# Designing a minibinder against Immunity protein 10

The target was the bacterial Immunity protein 10.

Target sequence: MAKVNFKANVSHASKNSKDNYYMVGFANDKYDVDNYILFQKPITLRTDDDPDADINGLYAECNGDQCYNQVKKIIMTNGKFEIEVSDSLITVDISNIKLNKRIIGYMKEIFGDLLELKLTKEIVNKA

Starting minibinder: MTLKEEIRRAVIRAVFQYESVEEITSAVLEAIAEEIPEEEREEAYEELYEIFSRLFRNPGRRLR

The two are predicted to dock like this:
């Protein structure tokens, strides 16, 4: 997989209780989607005797390439979202994305211990 | 570009244009609301919601 770098101008974060998944993602544009990355994970793990039990894992998709359980690390810093998947590094400039509690919360549910938040501590508001 | 790839791109656009299954469900229901009896609109919402939530679930996964 070649390295992918793009600037996101739109994000997605949703929870679907009826079909049992969280979803988050970033794309360069919502009308002309040339570059995107999308993740899904079940809210509640199902019993694994179902032939489709591999959907219990962490789904990732970038520009049409799909995989399960191959995300190794997610690093989010100020304005950047980096994904290590299989042997590829994907970098998304998220400086135009307004991060809020919803998107951060769903990212934590999907990525768990894979997510490293390397944000600068908020210094100005301790007074 | 194949038909599968075109359909895939359309689903991806919908994921980012509507921000949620609730949003697209409401938009479609509003567009057809005059053809649905008022007492059946909640059921229509639930049916549309299920359709779109399956389309959004693992966008590349085959639906059954």
């Amino acid at each position: 997989m070649a390295k992918v770098n793009f600037k996101a101008n739109v994000s997605h974060a949703s929870k679907n209780s009826k079909d049992n998944y969280y979803m988050v993602g970033f794309a360069n544009d919502k009308y002309d989607v040339d570059n995107y990355i999308l993740f899904q994970k079940p809210i509640t793990l199902r019993t694994d005797d179902d032939p489709d039990a591999d959907i219990n894992g962490l789904y990732a998709e970038c520009n049409g390439d799909q995989c399960y359980n191959q995300v190794k690390k997610i690093i989010m810093t100020n304005g950047k979202f980096e994904i290590e998947v299989s042997d590829s590094l994907i970098t998304v400039d998220i400086s135009n994305i307004k991060l809020n509690k919803r998107i951060i919360g769903y990212m934590k549910e999907i990525f768990g211990d894979l997510l490293e938040l390397k944000l600068t501590k908020e210094i100005v508001n301790k007074a | 570009m194949t038909l599968k790839e075109e359909i895939r791109r359309a689903v991806i656009r919908a994921v980012f244009q509507y921000e949620s299954v609730e949003e697209i469900t409401s938009a479609v229901l509003e567009a057809i609301a005059e053809e649905i009896p008022e007492e059946e609109r909640e059921e229509a919402y639930e049916e549309l919601y299920e359709i779109f939530s399956r389309l959004f679930r693992n966008p590349g996964r085959r639906l059954r």

All structures and binding changes described here were predicted by computer, and none was measured at the bench.

## Helix 1 and the target's strands

The first mutant combined the binder edits V15I and S26E, and predicted binding was stronger. In helix 1, V15 had lain against target H12 and M23, with a backbone hydrogen bond to H12. Isoleucine kept these contacts and also reached target L38, although binder Q17 lost touch with target Y31. Position 26, in helix 2, had no lasting target contact before or after. The extra carbon at 15 plausibly filled a hydrophobic patch better, but neither edit was tested alone. Both were carried forward.

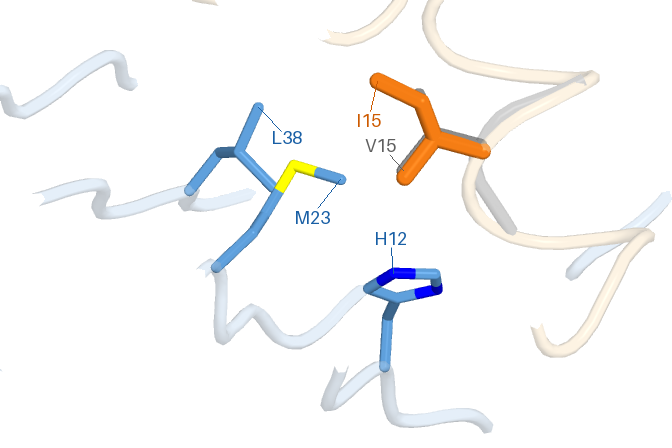
V15I beside target H12, M23 and L38, with the old side chain gray, the new one orange and target residues blue. Only one of the repeated predictions is pictured each time, with dashes for its possible hydrogen bonds; only those that persist from model to model count as bonds in the text.

Pairing F16T with Y18L brought a large predicted loss. Binder F16 had spread its ring across target V10, S11, H12, G25, F26, A27, K30 and Y36, while the binder's loop residue Y18 only grazed target H12. The mutant could not be placed reliably on the target. Threonine is too small to cover such a surface, which made F16T the likelier cause. The pair was discarded.

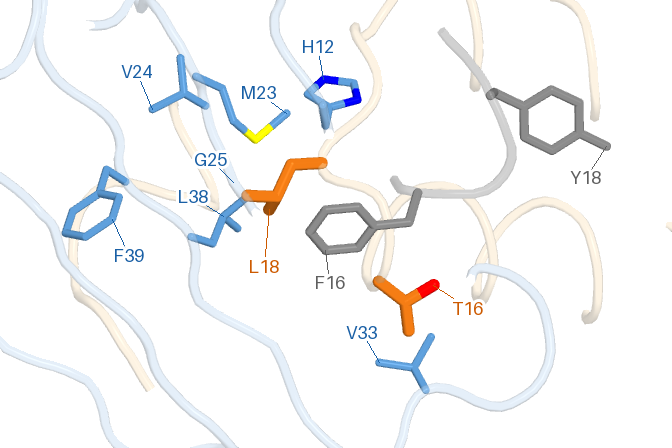
F16T and Y18L overlaid on the earlier pose, near target H12, M23, G25, V33 and L38.

## Helix 3 and the C-terminal loop

With Y45L alone, predicted affinity rose sharply. Neither tyrosine nor leucine at this helix 3 position held a steady target contact, yet the binder settled differently. Binder Y49 left target K18, and binder S53 gave up hydrogen bonds to target N16 and D19. In exchange, binder R8 lay against target E61, binder F16 reached target L38, and the binder's backbone at R54 bonded to target Q40. The effect was presumably indirect, perhaps through the way the helices fitted together. This became the best design so far.

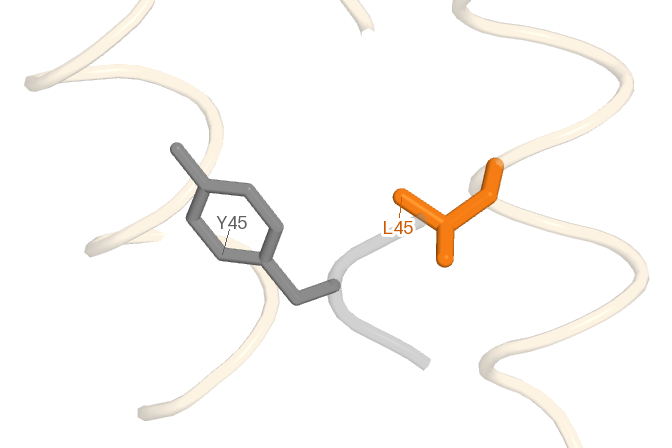
Y45L with the old binder overlaid on the new pose and no target residue near enough to draw.

Next came R9E with F56V, and computed binding went down steeply. In helix 1, R9 had donated a hydrogen bond to the backbone of target V33, which glutamate could not do. In helix 3, F56 had rested on target Y21 and M23, whereas valine made only backbone hydrogen bonds, to target N16 and Y21. Binder L55 also came off target M23. Either edit could have been costly, and neither was kept.

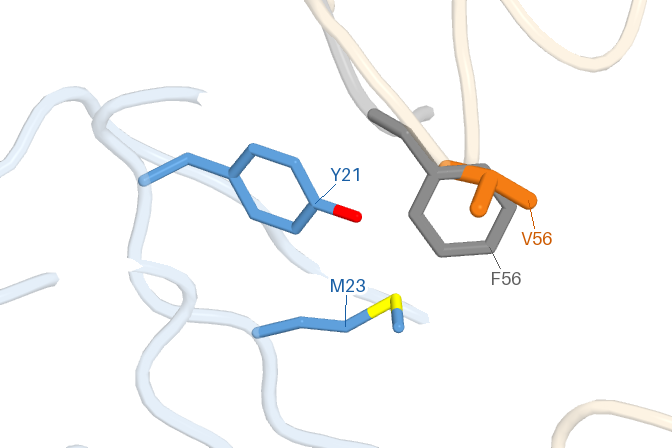
F56V next to target Y21 and M23.

The mutant carrying R13I and R57K had much weaker predicted binding and was dropped. In helix 1, isoleucine turned a glancing contact into packing against target V33. In the binder's C-terminal loop, R57 had hydrogen-bonded to the backbones of target D19, N20 and I55 while lying along target Y21, Q40 and P42. Lysine instead formed a salt bridge with target D19 and a backbone bond to target R46. Although the edits were not separated, this suggested that positive charge could not replace arginine's flat, branched set of hydrogen-bond donors.

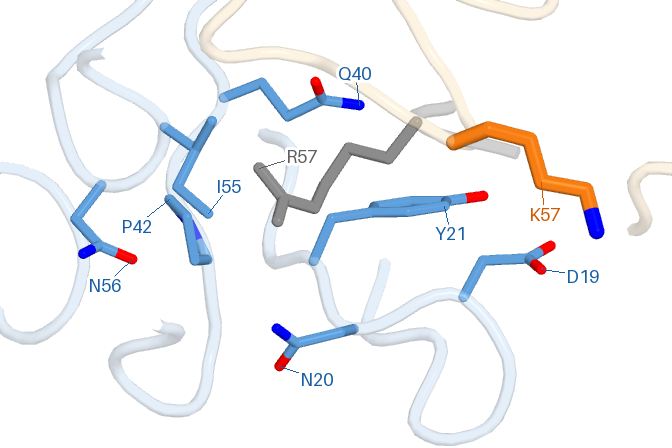
R57K among target D19, N20, Y21, Q40, P42 and I55.

Predicted affinity also fell far when I15N was combined with F56S. Binder I15 had covered target H12, M23 and L38, and binder F56 had covered target Y21 and M23. Both replacements were polar and poorly suited to the nonpolar surface around that shared methionine. No dependable pose emerged, so there were no new contacts to interpret, and the edits were rejected.

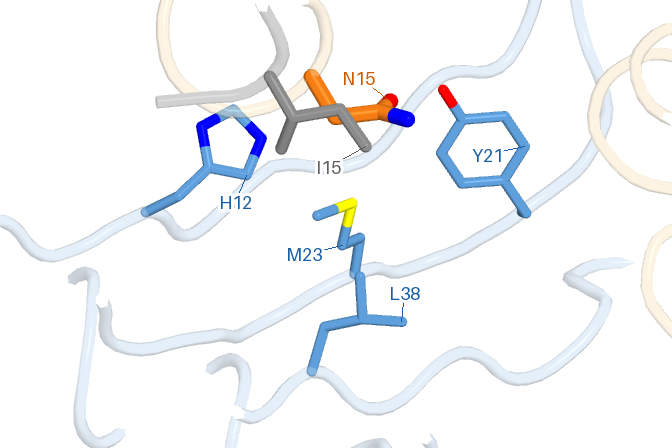
I15N near target H12, Y21, M23 and L38.

## Along the face of helix 1

R8P together with R61G gave a predicted loss. Binder R8 had lain against target E61 and Q66, forming a salt bridge with E61. In the C-terminal loop, binder R61 had paired with target D19 while sitting against the like-charged target K18. Neither replacement kept a steady contact, and proline also tends to disrupt helices. New hydrogen bonds, from binder R54 to target Q66 and binder N58 to target D19, may have softened the loss. The best design so far stood.

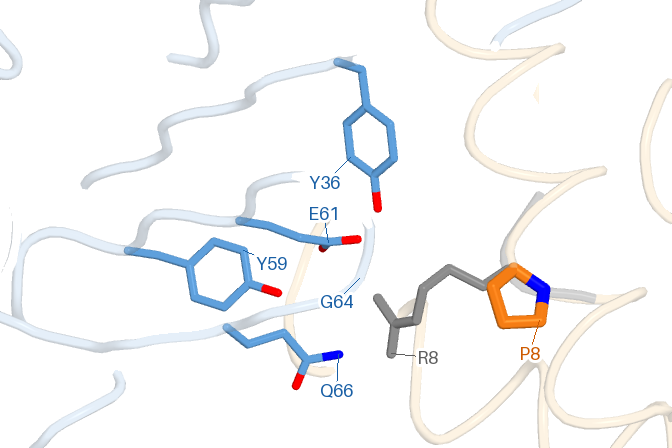
R8P beside target Y36, Y59, E61, G64 and Q66.

For R8K with F16H, predicted binding was far weaker. Lysine preserved the charge that had paired with target E61, and histidine preserved a ring where phenylalanine had covered the target's strands, yet the binder's placement became uncertain. The smaller, more polar histidine may have suited that broad surface poorly, though lysine's share of the loss was unknown. Both edits were set aside.

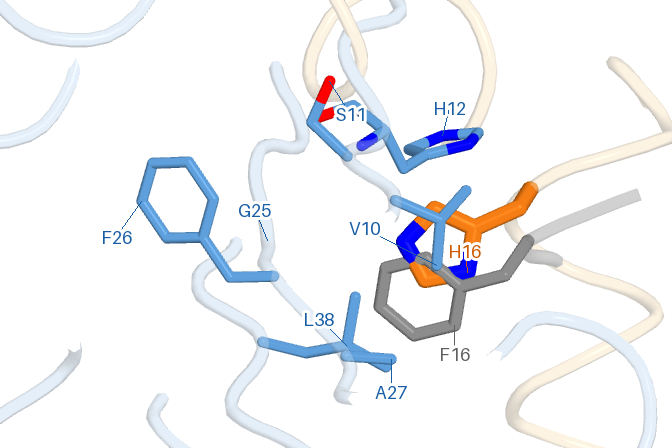
F16H overlaid on the earlier pose, with target V10, H12, G25, F26, A27 and L38.

The single edit Q17L lowered computed binding greatly. At the end of helix 1, Q17 had rested on target K30 and hydrogen-bonded to its backbone. Leucine touched both target K30 and Y31, but its side chain could form no such bond. Farther away, binder R57 lost its hold on target N20 and Y21. Nonpolar contact apparently could not substitute for a well-placed amide, and glutamine stayed.

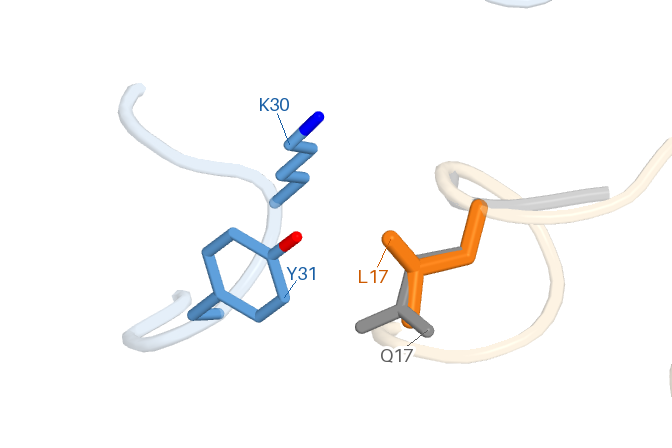
Q17L against target K30 and Y31.

A mutant joining Q17E to F56V showed a large predicted loss as well. Glutamate has nearly the shape of glutamine but cannot donate a hydrogen bond, and it left target K30 for Y31. Binder V56 lay against target D19, N20 and Y21, no longer reaching M23. Both substitutions at 17 had thus lost the K30 backbone bond, although here the valine could equally have been responsible. The pair was not kept.

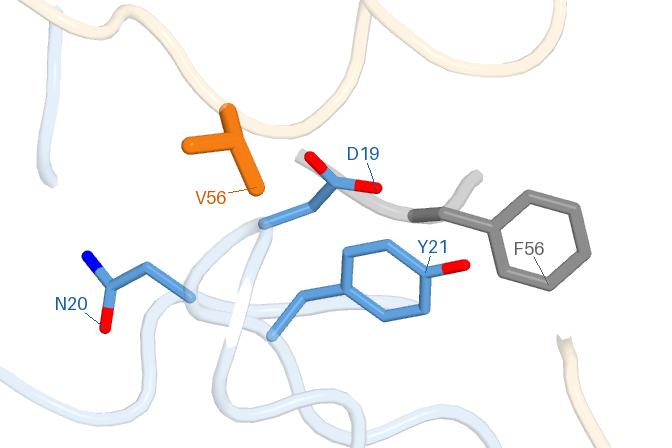
F56V near target D19, N20 and Y21, with the old binder overlaid on the new pose.

## Around target Y21 and M23

When R57M and R61W were made together, predicted affinity fell a long way. Methionine lacked arginine's hydrogen-bond donors and merely brushed target D19. Tryptophan gave up the salt bridge to D19 and made only faint contact with target R46 and I55. Binder L55 also lost target M23. This part of the target, rich in backbone carbonyls and carrying an aspartate, seemed a poor match for hydrophobic side chains. Both arginines were retained.

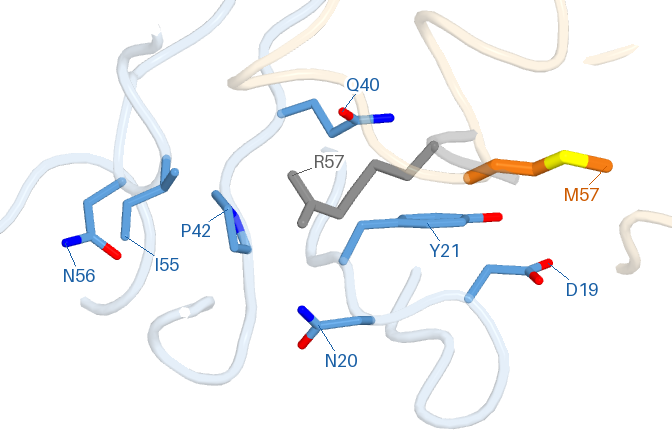
R57M among target D19, N20, Y21, Q40, P42 and I55.

On its own, F56R made predicted binding much weaker. The phenylalanine had sat on target Y21 and M23, but arginine found no stable partner, and the whole binder moved. Binder R54 lost target Q40 and Y59, while binder P59 picked up target Y68. This isolated edit supported the inference that position 56 needed a large nonpolar side chain to seat helix 3. It was rejected.

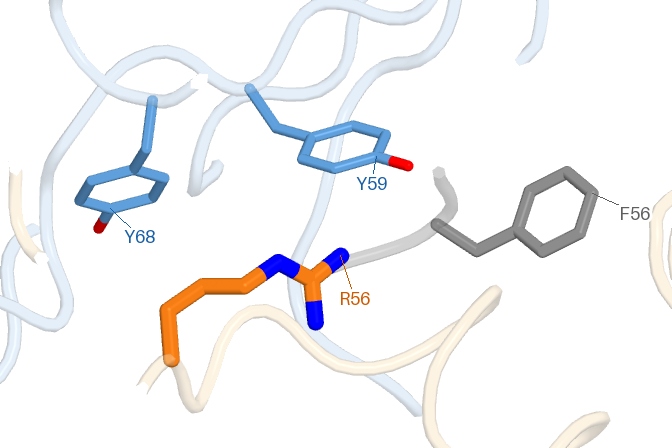
F56R near target Y59 and Y68, with the old binder overlaid on the new pose.

F16M plus F56M produced a steep drop in computed binding. Binder M16 still touched target V10, H12, F26 and A27, but no longer S11, G25, Y36 or L38. Binder M56 kept target Y21 and lost M23. Hydrophobicity alone therefore seemed insufficient, since a flexible chain covered less than a flat ring at each site. The loss could not be divided between the edits, and both phenylalanines stayed.

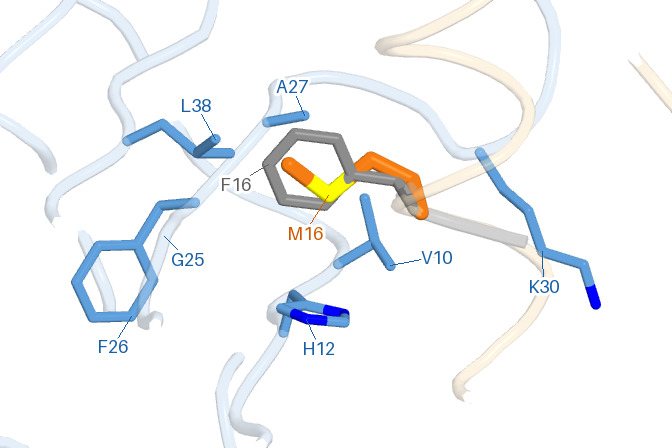
F16M against target V10, H12, F26, A27 and L38.

## The rim and its neighbors

E19S left predicted binding essentially unchanged. In the loop after helix 1, E19 had formed a salt bridge with target R102. Serine made no lasting contact, while binder R54 gained a hydrogen bond to target Q66. The bridge may have been worth little, as is common for ion pairs exposed to water, or the new bond may have offset it. The edit was not adopted.

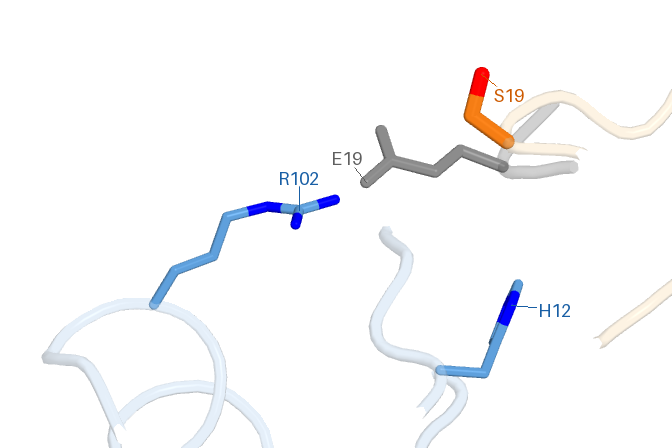
E19S with target H12 and R102.

R8F caused a large predicted loss. The ring lay against target Y36, E61 and G64, but the salt bridge to E61 and the contact with target Q66 were gone. A nonpolar ring beside a carboxylate was probably a poor exchange. The mutant containing R8P had lost the same bridge at a smaller cost, so the missing charge was unlikely to be the whole explanation. Arginine was kept.

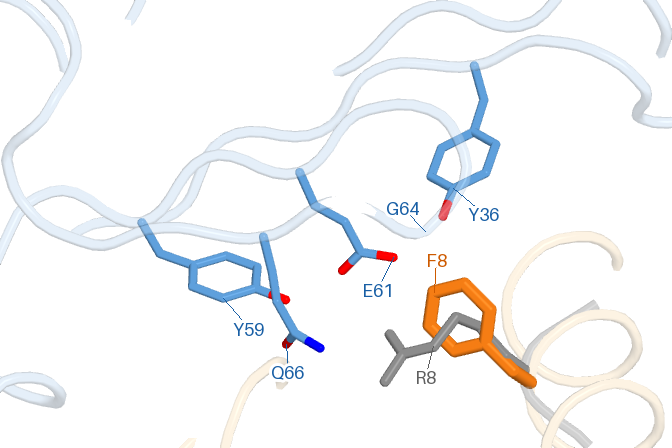
R8F among target Y36, Y59, E61, G64 and Q66.

With L55D, predicted affinity fell heavily. In helix 3, L55 had nestled against target M23 and Y59. Aspartate made only marginal contact with target Q40, Q66 and Y68, and the binder shifted, pulling its F56 off target M23. Burying a carboxylate on a nonpolar surface is costly, which probably explained the rearrangement. The best design so far was unchanged.

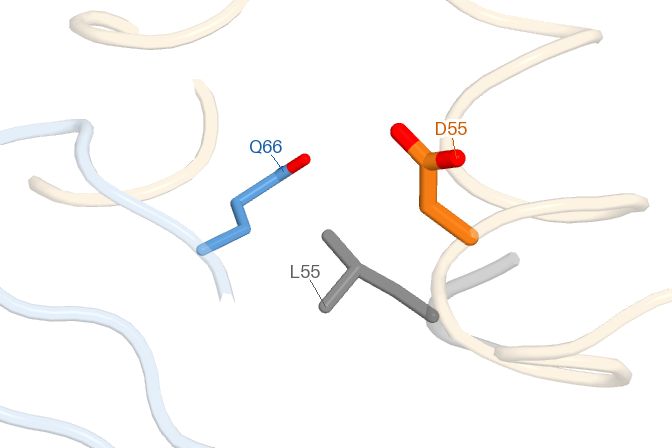
L55D near target Q66, with the old binder overlaid on the new pose.

The combination of R8L and R57I sent computed binding far down. Leucine only skimmed target Y36, E61 and G64, and isoleucine kept none of R57's contacts. Binder R54 took over the salt bridge to target E61, but binder I15 and L55 both lost target M23. Removing these polar contacts seemed to loosen the hydrophobic center too. Neither edit was carried forward.

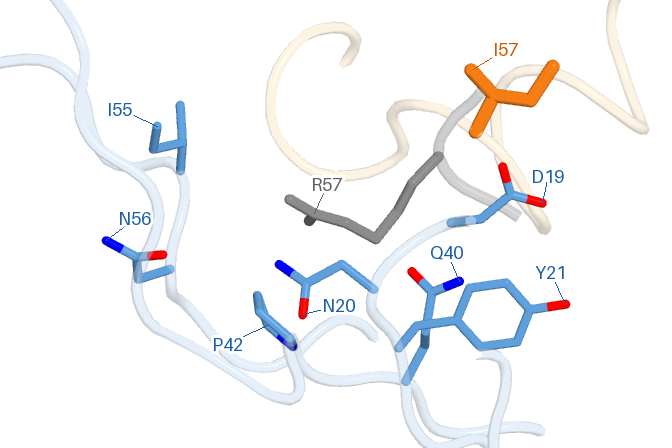
R57I among target D19, N20, Y21, Q40, P42 and I55.

E30R with S53Y gave a predicted gain. Binder position 30, in helix 2, had no steady target contact with either side chain. In helix 3, S53 had scarcely reached target I55, whereas tyrosine packed against it. Hydrogen bonds also appeared from binder R54 to target Y68 and from binder R57 to target N56. The added packing was a plausible cause, though the charge reversal might have contributed. This mutant became the best design so far.

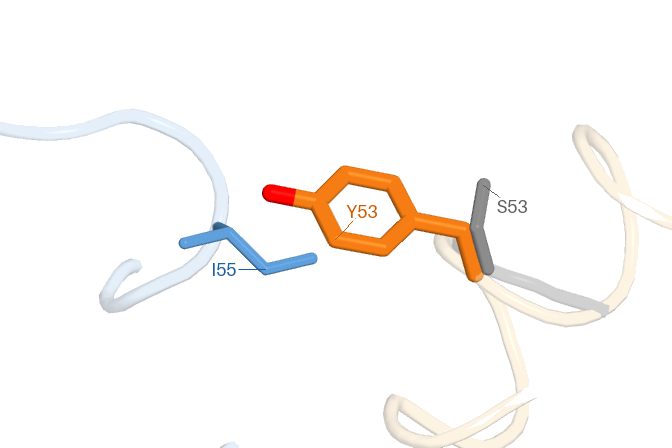
S53Y beside target I55.

F16Q paired with R57H made predicted binding far weaker. Glutamine replaced the ring covering the target's strands with a polar chain, and histidine was shorter than the arginine that had bonded to target N20, I55 and N56. The mutant had no trustworthy pose, so neither edit could be singled out, and both were discarded.

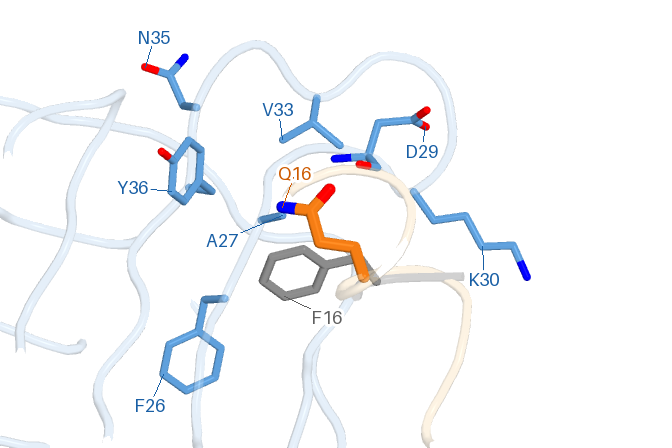
F16Q overlaid on the earlier pose, near target F26, A27, K30, V33 and Y36.

## What the target wants from a binder

The best design overall carried V15I, S26E, E30R, Y45L and S53Y. Its predicted binding was much stronger than that of the starting design, and its interface was modelled with confidence.

Final minibinder: MTLKEEIRRAVIRAIFQYESVEEITEAVLRAIAEEIPEEEREEALEELYEIFYRLFRNPGRRLR

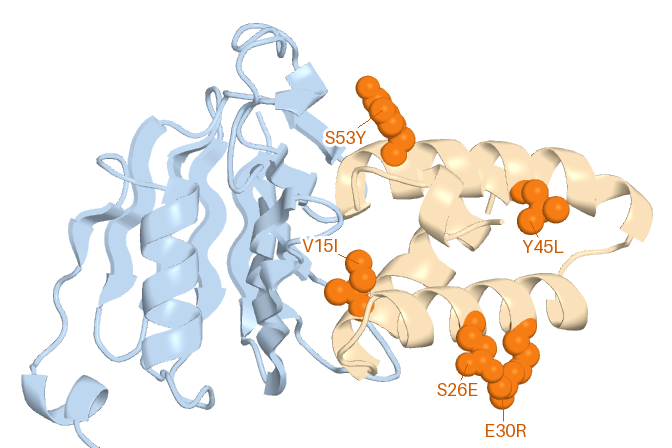
The final complex, with the target pale blue, the binder pale orange and side chains that differ from the start shown as orange spheres.

The predictions favored a hydrophobic center on the target's strands. Binder F16 covered the surface around target G25, A27 and Y36, while binder I15, L55 and F56 gathered around target M23. Flat aromatic rings were preferred at 16 and 56, and branched aliphatic side chains at 15 and 55. Single edits supported this at 55 and 56, whereas position 16 was only ever changed alongside another.

Around that center, the predictions favored specific polar partners: binder R8 for target E61, binder Q17 for the backbone of target K30, and binder R57 for the backbones of target N20 and I55, though 57 was never edited alone. Tyrosine at binder position 53 appeared to suit target I55, and leucine at binder position 45 helped without a steady target contact.

The changes to avoid, by these predictions, were small, polar or charged side chains in the center, methionine in place of both rings, and hydrophobic replacements at binder positions 8, 17 and 57, even where they offered new packing.